Student: The target is UPF0235 protein COY37_10660, from Actinomycetota: MYASPYSNGTLLNVWIQPRASRTIIVGVHGDSIKIAVKSPPVEGKANEECIELLSHILGLPKRQLAIKSGHQGRHKTIYIEGMTPEKIVAGLEGAMKGM

The starting binder is a nanobody: EVQLVESGGGLVQAGDSLRLSCTASGRTLYIATMAWFRQAPGKEREFVSVIYLGDGSTDYADSVRGRFSISADSAKNTVYLQMNSLKPEDTAVYYCAVPLRYLFGGPRRAEKYSHWGQGTQVTVSS

The two are predicted to dock like this:
């Protein structure tokens, strides 16, 4: 499962595909959710775009999302404060089905 | 497609209050964020307030903080802007907006928002 409880929120397992043609939630990838971003994997740009997409989908200000581990790799854990795993899964599933 | 309809504008005096409503209808895909902007004659649209429907968090332009309050009724696909202690400088057409498509950028930038209402006029006389 790609989302689990942590502290006052959720840890989200993410696999980032940089330099993609679109910025979207791709789907489930192992124990992670695969997220494609247009940004190159340099100077934290891919990380920033991933956070921005999740903020948009989940309706949360960016300050509530933070990279917890994997800053330099493609596999990351992201802490999302103030939202339960169940609600996050529902939001991400809605985004994948919304086209 | 989605339509946004603002209502509640009017002519009031300085110090008065006014409550704006914005209702979304049509193909209301998952709407996670809604914002208010305003445009005075000859000026660009400026950010007023935003509500994040994921957790109810809000943000405001400095010029309205403490006087305006944004809220939402998700069951009705409606957001409200309560405007208290109105000043002549608040005179503008008020627009609601949603970012149905992902557009990279911050929530205070008009370019973030893909869908806009037609606006409601607020006029504050002294």
């Amino acid at each position: 499962m790609y989302a689990s409880p942590y502290s006052n929120g959720t840890l989200l397992n993410v696999w980032i595909q940089p330099r993609a043609s679109r910025t979207i939630i791709v789907g489930v990838h192992g124990d992670s959710i695969k997220i494609a971003v247009k940004s190159p994997p340099v100077e934290g740009k891919a990380n920033e775009e991933c956070i921005e997409l999740l903020s948009h989908i989940l309706g949360l200000p960016k300050r509530q999302l933070a990279i917890k581990s994997g800053h330099q790799g493609r596999h990351k854990t992201i802490y999302i404060e103030g939202m339960t795993p169940e609600k996050i899964v529902a939001g991400l599933e809605g985004a994948m089905k919304g086209m | 497609e989605v339509q946004l309809v603002e209502s509640g504008g009017g002519l009031v005096q300085a110090g008065d209050s006014l409550r704006l409503s914005c209702t979304a209808s049509g193909r209301t895909l998952y709407i996670a964020t809604m914002a208010w902007f305003r445009q005075a004659p000859g000026k660009e649209r400026e950010f007023v307030s935003v509500i994040y429907l994921g957790d109810g968090s809000t943000d405001y332009a400095d010029s309205v903080r403490g006087r305006f309050s944004i809220s939402a009724d998700s069951a009705k696909n409606t957001v409200y802007l309560q405007m208290n202690s109105l000043k002549p400088e608040d005179t503008a057409v008020y627009y609601c907006a949603v970012p149905l498509r992902y557009l990279f950028g911050g929530p205070r930038r008009a370019e973030k928002y893909s869908h806009w209402g037609q606006g409601t006029q607020v006029t504050v006389s002294s």

Where do they meet?

Tutor: The structures and binding effects here are all computed by a model, not measured. Numbering is sequential along each chain, with no antibody scheme.

The site has two neighbouring parts. On a target helix, the nanobody's CDR3 loop places P99, Y102 and F104 against a face formed by target E49, E52, L53 and H56, while binder G105 and K112 make polar contacts with E52. Just past that helix, CDR2 uses Y52, G54, D55 and S57 to hold the target loop of G59, L60 and P61, with hydrogen bonds to target G59, Q64 and K87. Each candidate is compared with the reference, the best design so far.

Student: What happens with R101P?

Tutor: Binder R101, in CDR3, only grazes target H56. The candidate is far less likely to bind, by the model, and has no reliable pose. Proline restricts the backbone and removes its amide hydrogen, which may distort the loop beside binder Y102.

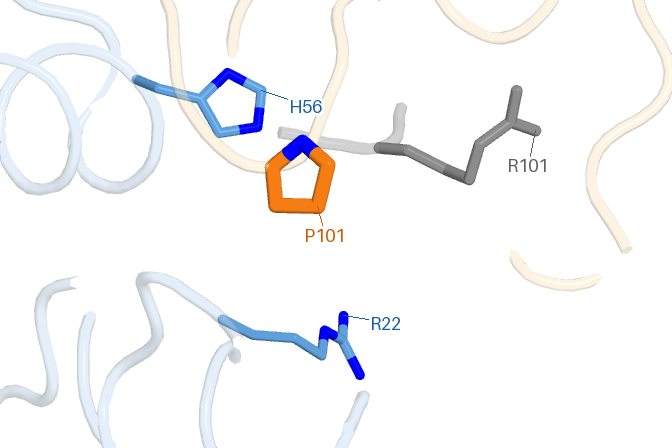
R101P near target R22 and H56, with the old side chain gray, the new one orange and target residues blue. Here and below, any dashes link polar atoms that lie close in one sampled model; the text counts only contacts that most of the models share.

Student: And G54H together with Y102V?

Tutor: Binder G54 hydrogen-bonds through its backbone to target G59 and K87, and Y102 lies against target T23, E52, L53 and H56. The model finds binding much less likely and cannot place the nanobody with confidence. Histidine may crowd CDR2, and valine lacks the ring's reach; either could be responsible.

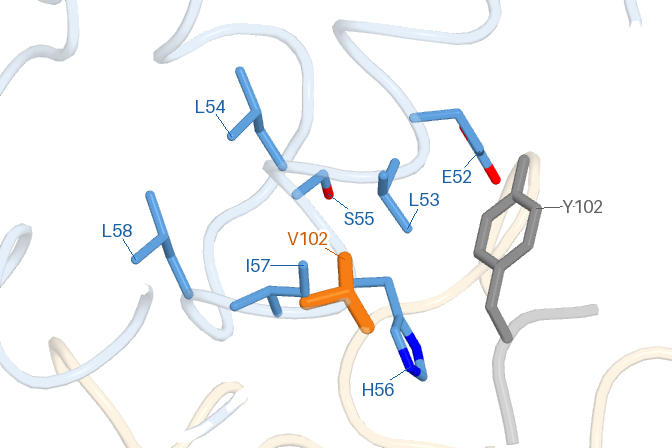
Y102V laid onto the reference pose, beside target E52, L53 and H56.

Student: How about T33H with Y52A?

Tutor: Binder T33, in CDR1, brushes target G59, while Y52 covers target G59, L60 and P61. Predicted binding becomes far less likely, with no dependable pose. Alanine removes a broad packing surface, but this pair cannot separate that loss from the effect of the histidine.

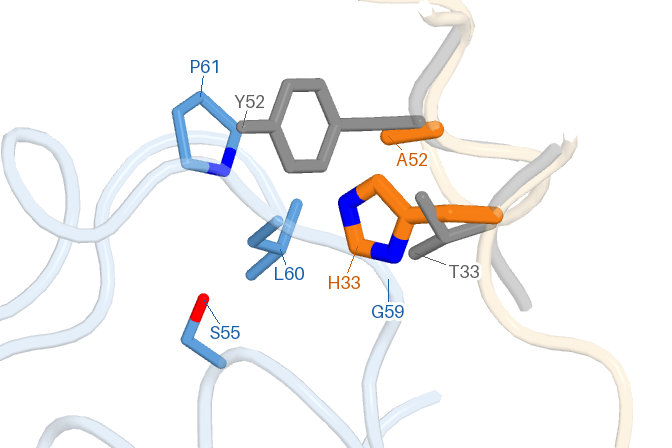
Y52A and T33H laid onto the reference pose, with target S55, G59, L60 and P61.

Student: What does Y30K do?

Tutor: Binder Y30, in CDR1, has no consistent contact with the target. This candidate is more likely to bind, by the model, and becomes the reference. K30 lightly touches target I57 and G91, and the backbone of binder Y102 gains a hydrogen bond to target H56. The benefit may therefore be indirect, through a small change in how the nanobody sits.

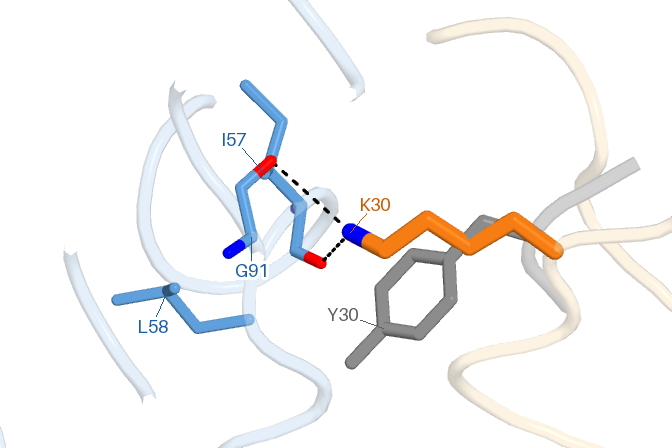
Y30K with target I57, L58 and G91.

Student: With K30 in place, what about D55Y?

Tutor: Binder D55 rests on target L60 and hydrogen-bonds to Q64. The modelled chance of binding falls sharply, and no clear pose emerges. A bulky ring probably fits poorly where a short polar side chain sits close to the target loop.

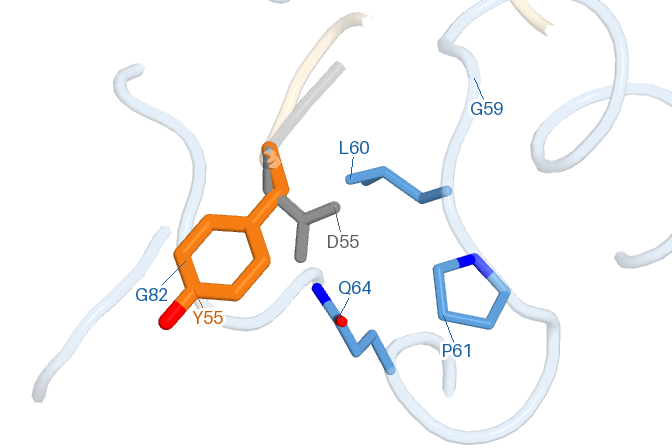
D55Y laid onto the reference pose, near target L60, P61 and Q64.

Student: What comes of R101T plus F104K?

Tutor: In the reference, binder R101 skims target H56 and F104 leans on target E52. The model rates the pair more likely to bind, so both join K30 in the reference. T101 still skims H56, and K104 makes light contact with target S39, E49 and E52. Lysine plausibly suits those acidic neighbours better than phenylalanine does, though no salt bridge appears and neither substitution can take the credit alone.

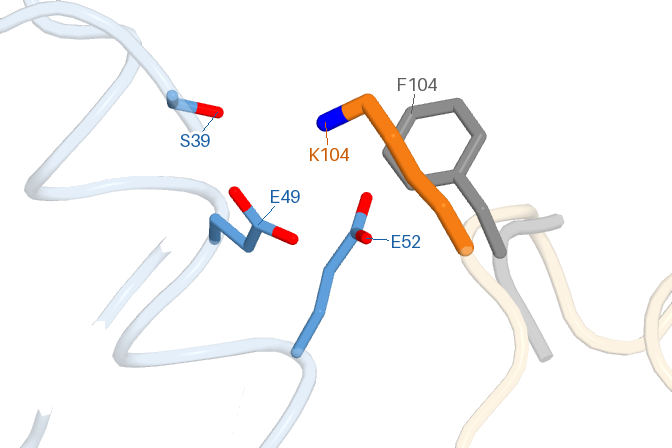
F104K with target S39, E49 and E52.

Student: And Y102D?

Tutor: Binder Y102 lies against target T23, E52, L53 and H56, and now hydrogen-bonds to E52 and, through its backbone, to H56. Binding is less likely, by the model. D102 keeps some packing with E52 and H56 but puts a negative charge beside E52. Repulsion and lost surface probably outweigh the salt bridge that binder K112 regains with that glutamate.

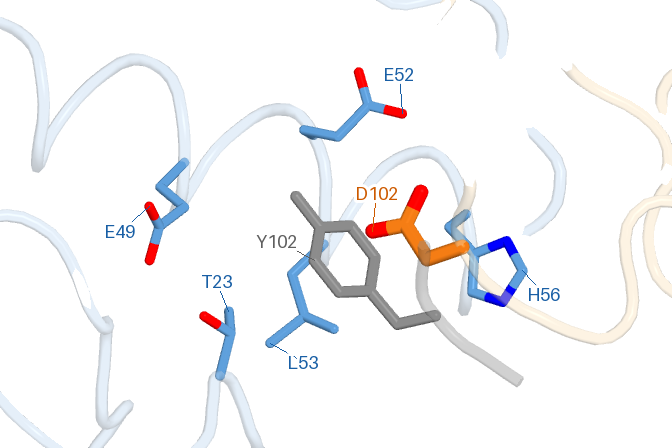
Y102D with target T23, E49, E52, L53 and H56.

Student: What about P99V with K104F?

Tutor: The backbone of binder P99 hydrogen-bonds to target H56, and K104 sits loosely by target S39, E49 and E52. This candidate comes out far less likely to bind, without a trustworthy pose. Earlier designs dock with F104, so suspicion falls on losing a proline that may shape CDR3, but that substitution is not isolated.

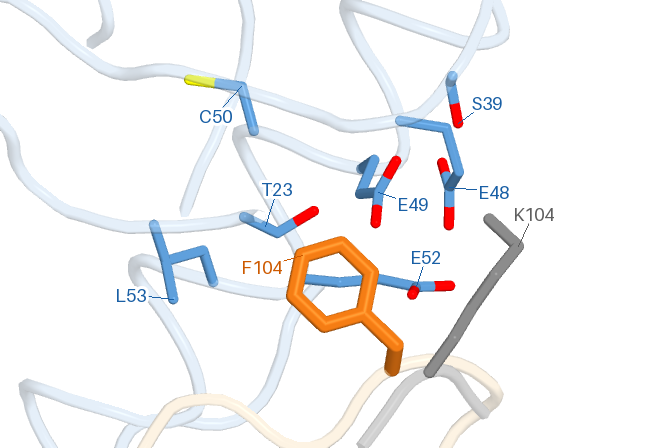
K104F laid onto the reference pose, near target S39, E48, E49 and E52.

Student: How does Y52R with L100F fare?

Tutor: Binder Y52 covers target G59 to P61, while L100, in CDR3, just reaches target H56. The model makes binding much less likely and settles on no convincing arrangement. Flexible, charged arginine may be a poor replacement for the ring, or phenylalanine may crowd CDR3.

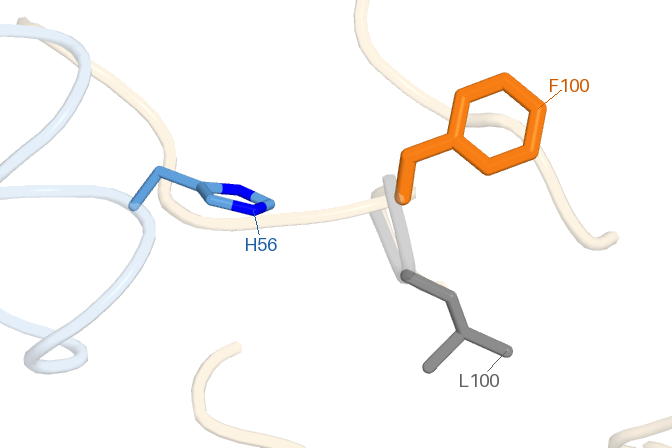
L100F laid onto the reference pose, beside target H56.

Student: What does T33V do?

Tutor: Binder T33 has only its faint contact with target G59. By the model, the candidate is far less likely to bind. V33 makes no lasting target contact, and binder Y102 gains a hydrogen bond to target E49. These contacts do not explain the drop. Valine is about threonine's size, so the hydroxyl may matter within the nanobody.

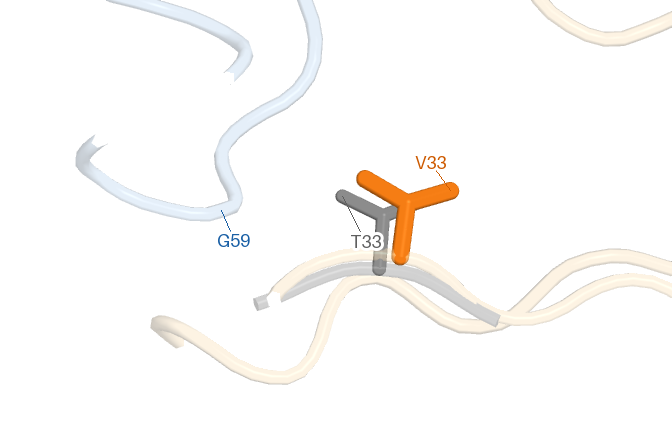
T33V with target G59.

Student: And D55N with K104N?

Tutor: Binder D55 contacts target L60 and Q64, and K104 grazes target S39, E49 and E52. The pair lowers the predicted likelihood of binding. N55 preserves both the packing and the hydrogen bond, while N104 grazes only E52. Losing a positive charge near the glutamates could be the cost, although position 55 loses its charge too.

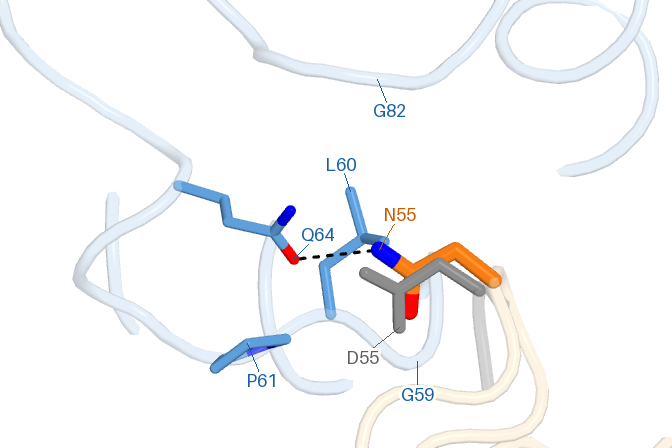
D55N near target L60, P61 and Q64.

Student: What happens with S57G?

Tutor: Binder S57 sits against target P61 and hydrogen-bonds to Q64. The glycine version is less likely to bind, according to the model. G57 has no stable contact, and binder D55 also loses its hold on target L60 and Q64. Serine seems to steady this stretch of CDR2 as well as making its own contacts.

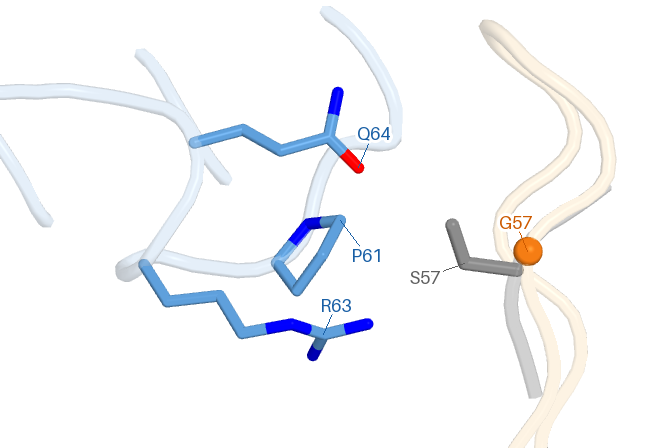
S57G with target P61, R63 and Q64.

Student: How about the binder's L53I with Y102S?

Tutor: Binder L53, in CDR2, brushes target G59, and Y102 spans target T23, E52, L53 and H56. Binding becomes far less likely in the model, and the pose is uncertain. Serine keeps a hydroxyl but loses the ring, a plausible cause, though branched isoleucine could also disturb CDR2.

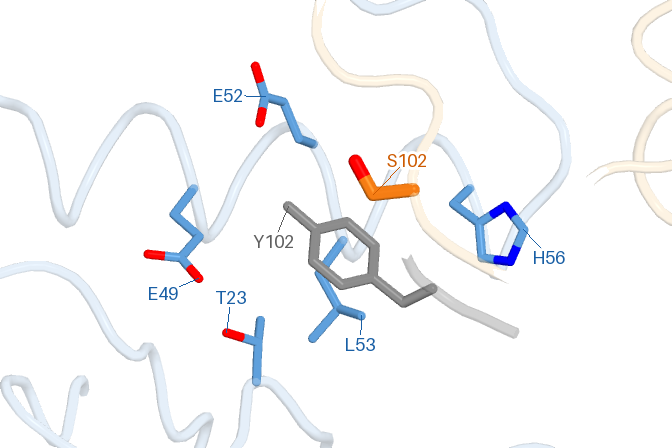
Y102S with target T23, E49, E52, L53 and H56.

Student: What about Y52K with Y102E?

Tutor: Binder Y52 covers the target loop around L60, and Y102 the helix around target E52 and H56. The model judges this candidate much less likely to bind and offers no reliable placement. Both parts of the site lose an aromatic partner, and the new glutamate may also repel target E52.

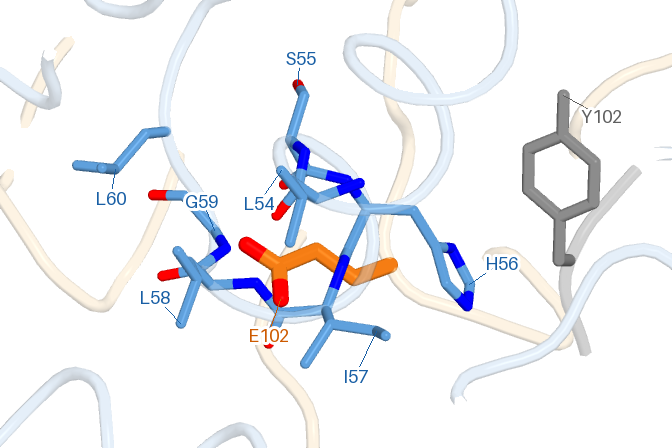
Y102E laid onto the reference pose, with target residues L54 through L60.

Student: And T33H by itself?

Tutor: Again the starting point is binder T33's slight touch on target G59. The predicted chance of binding drops steeply. H33 has no persistent target contact, which hardly accounts for so large an effect. Together with valine, it suggests that threonine has a structural role. It also means the earlier result for T33H with Y52A cannot be pinned on Y52A.

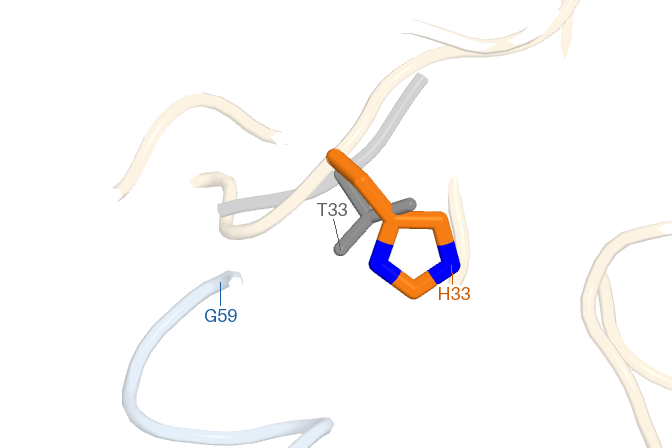
T33H with target G59.

Student: What does G54S do?

Tutor: Binder G54 bonds backbone to backbone with target G59, and its backbone also bonds to target K87. With serine, binding is far less likely by the model, and no firm pose remains. Such a close approach may leave no room for a side chain, or the turn may need backbone angles that favor glycine.

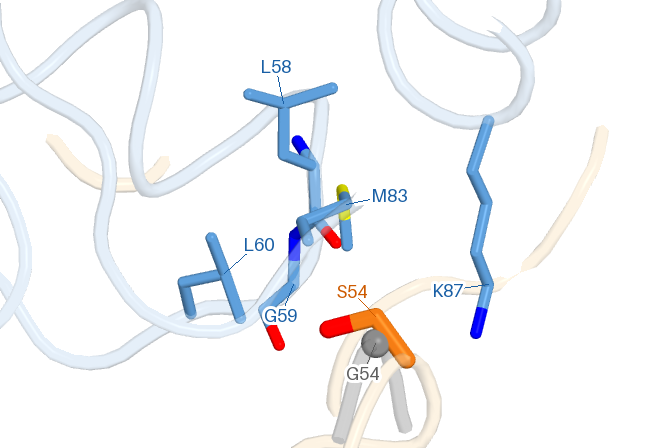
G54S laid onto the reference pose, near target G59, M83 and K87.

Student: How does S57P fare?

Tutor: Binder S57 has its packing with target P61 and its hydrogen bond to Q64. The candidate is much less likely to bind, and the model cannot dock it convincingly. Like glycine, proline lacks the hydroxyl, and its ring may also bend CDR2, which would fit the larger loss.

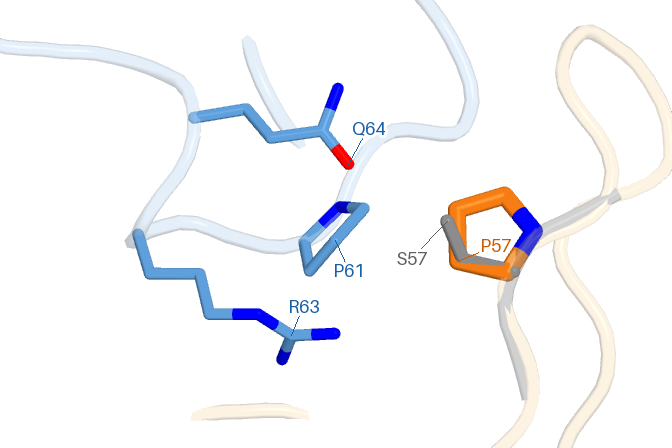
S57P laid onto the reference pose, with target P61, R63 and Q64.

Student: And T101M?

Tutor: Binder T101 only skims target H56. The model finds the candidate about as likely to bind as the reference, which keeps T101. Methionine makes the same marginal contact, suggesting that this side chain contributes little to the interface.

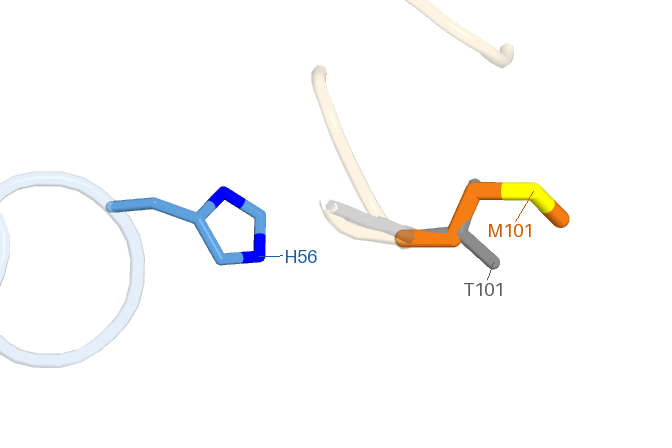
T101M with target H56.

Student: What about Y102K?

Tutor: Binder Y102 packs against target T23, E52, L53 and H56, with hydrogen bonds to E52 and H56. Lysine leaves the nanobody less likely to bind, by the model. K102 forms a salt bridge with E52 and still touches target L53 and H56, but loses T23 and the backbone bond to H56. A complementary charge apparently cannot replace the tyrosine's fit.

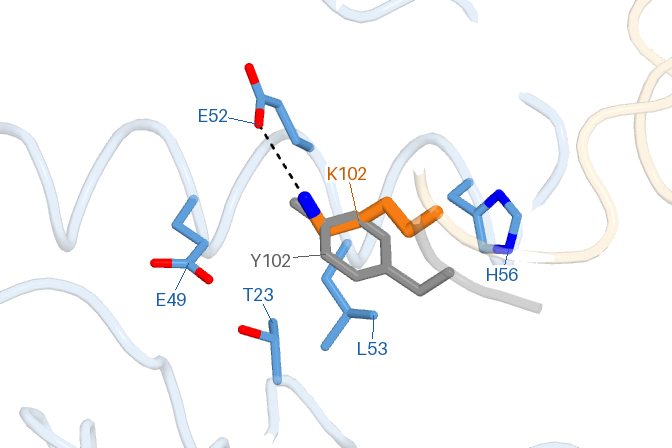
Y102K with target T23, E49, E52, L53 and H56.

Student: Which design stands best overall?

Tutor: The one carrying Y30K, R101T and F104K. By the model, it is far more likely to bind than the starting nanobody, and its interface is predicted with confidence. Its sequence is: EVQLVESGGGLVQAGDSLRLSCTASGRTLKIATMAWFRQAPGKEREFVSVIYLGDGSTDYADSVRGRFSISADSAKNTVYLQMNSLKPEDTAVYYCAVPLTYLKGGPRRAEKYSHWGQGTQVTVSS

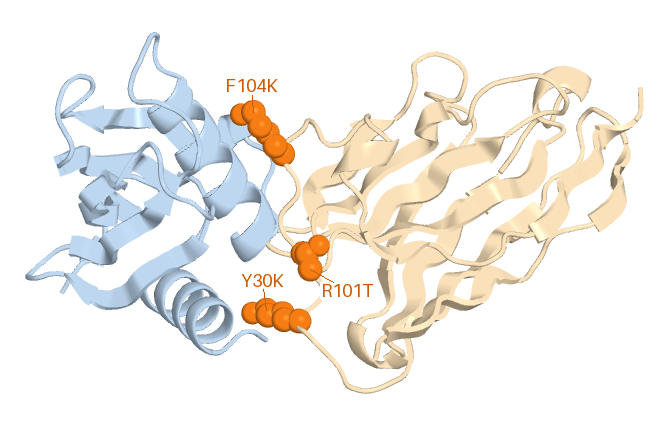
The whole final complex, with the target pale blue, the binder pale orange and side chains that differ from the start as orange spheres.

Student: So what does this target want from a binder?

Tutor: The predictions favor holding both parts of the site. Against the target helix, they favor tyrosine at binder position 102, which combines broad packing with hydrogen bonds to target E52 and H56, supported by binder P99. Against the target loop, they favor glycine at binder 54 and the short polar D55 and S57, both reaching target Q64. Aromatic Y52 also looks worth keeping, though it and P99 are only ever changed alongside something else. Binder T33 is preferred despite its scant contact.

The gains come at the edges of the interface: lysine at binder 30, and lysine at 104, near the target's glutamates, together with threonine at 101, where methionine does about as well. The predictions argue against proline at binder 57 or 101, added bulk at 54 or 55, negative charge beside target E52, and trading the ring at 102 even for a salt bridge.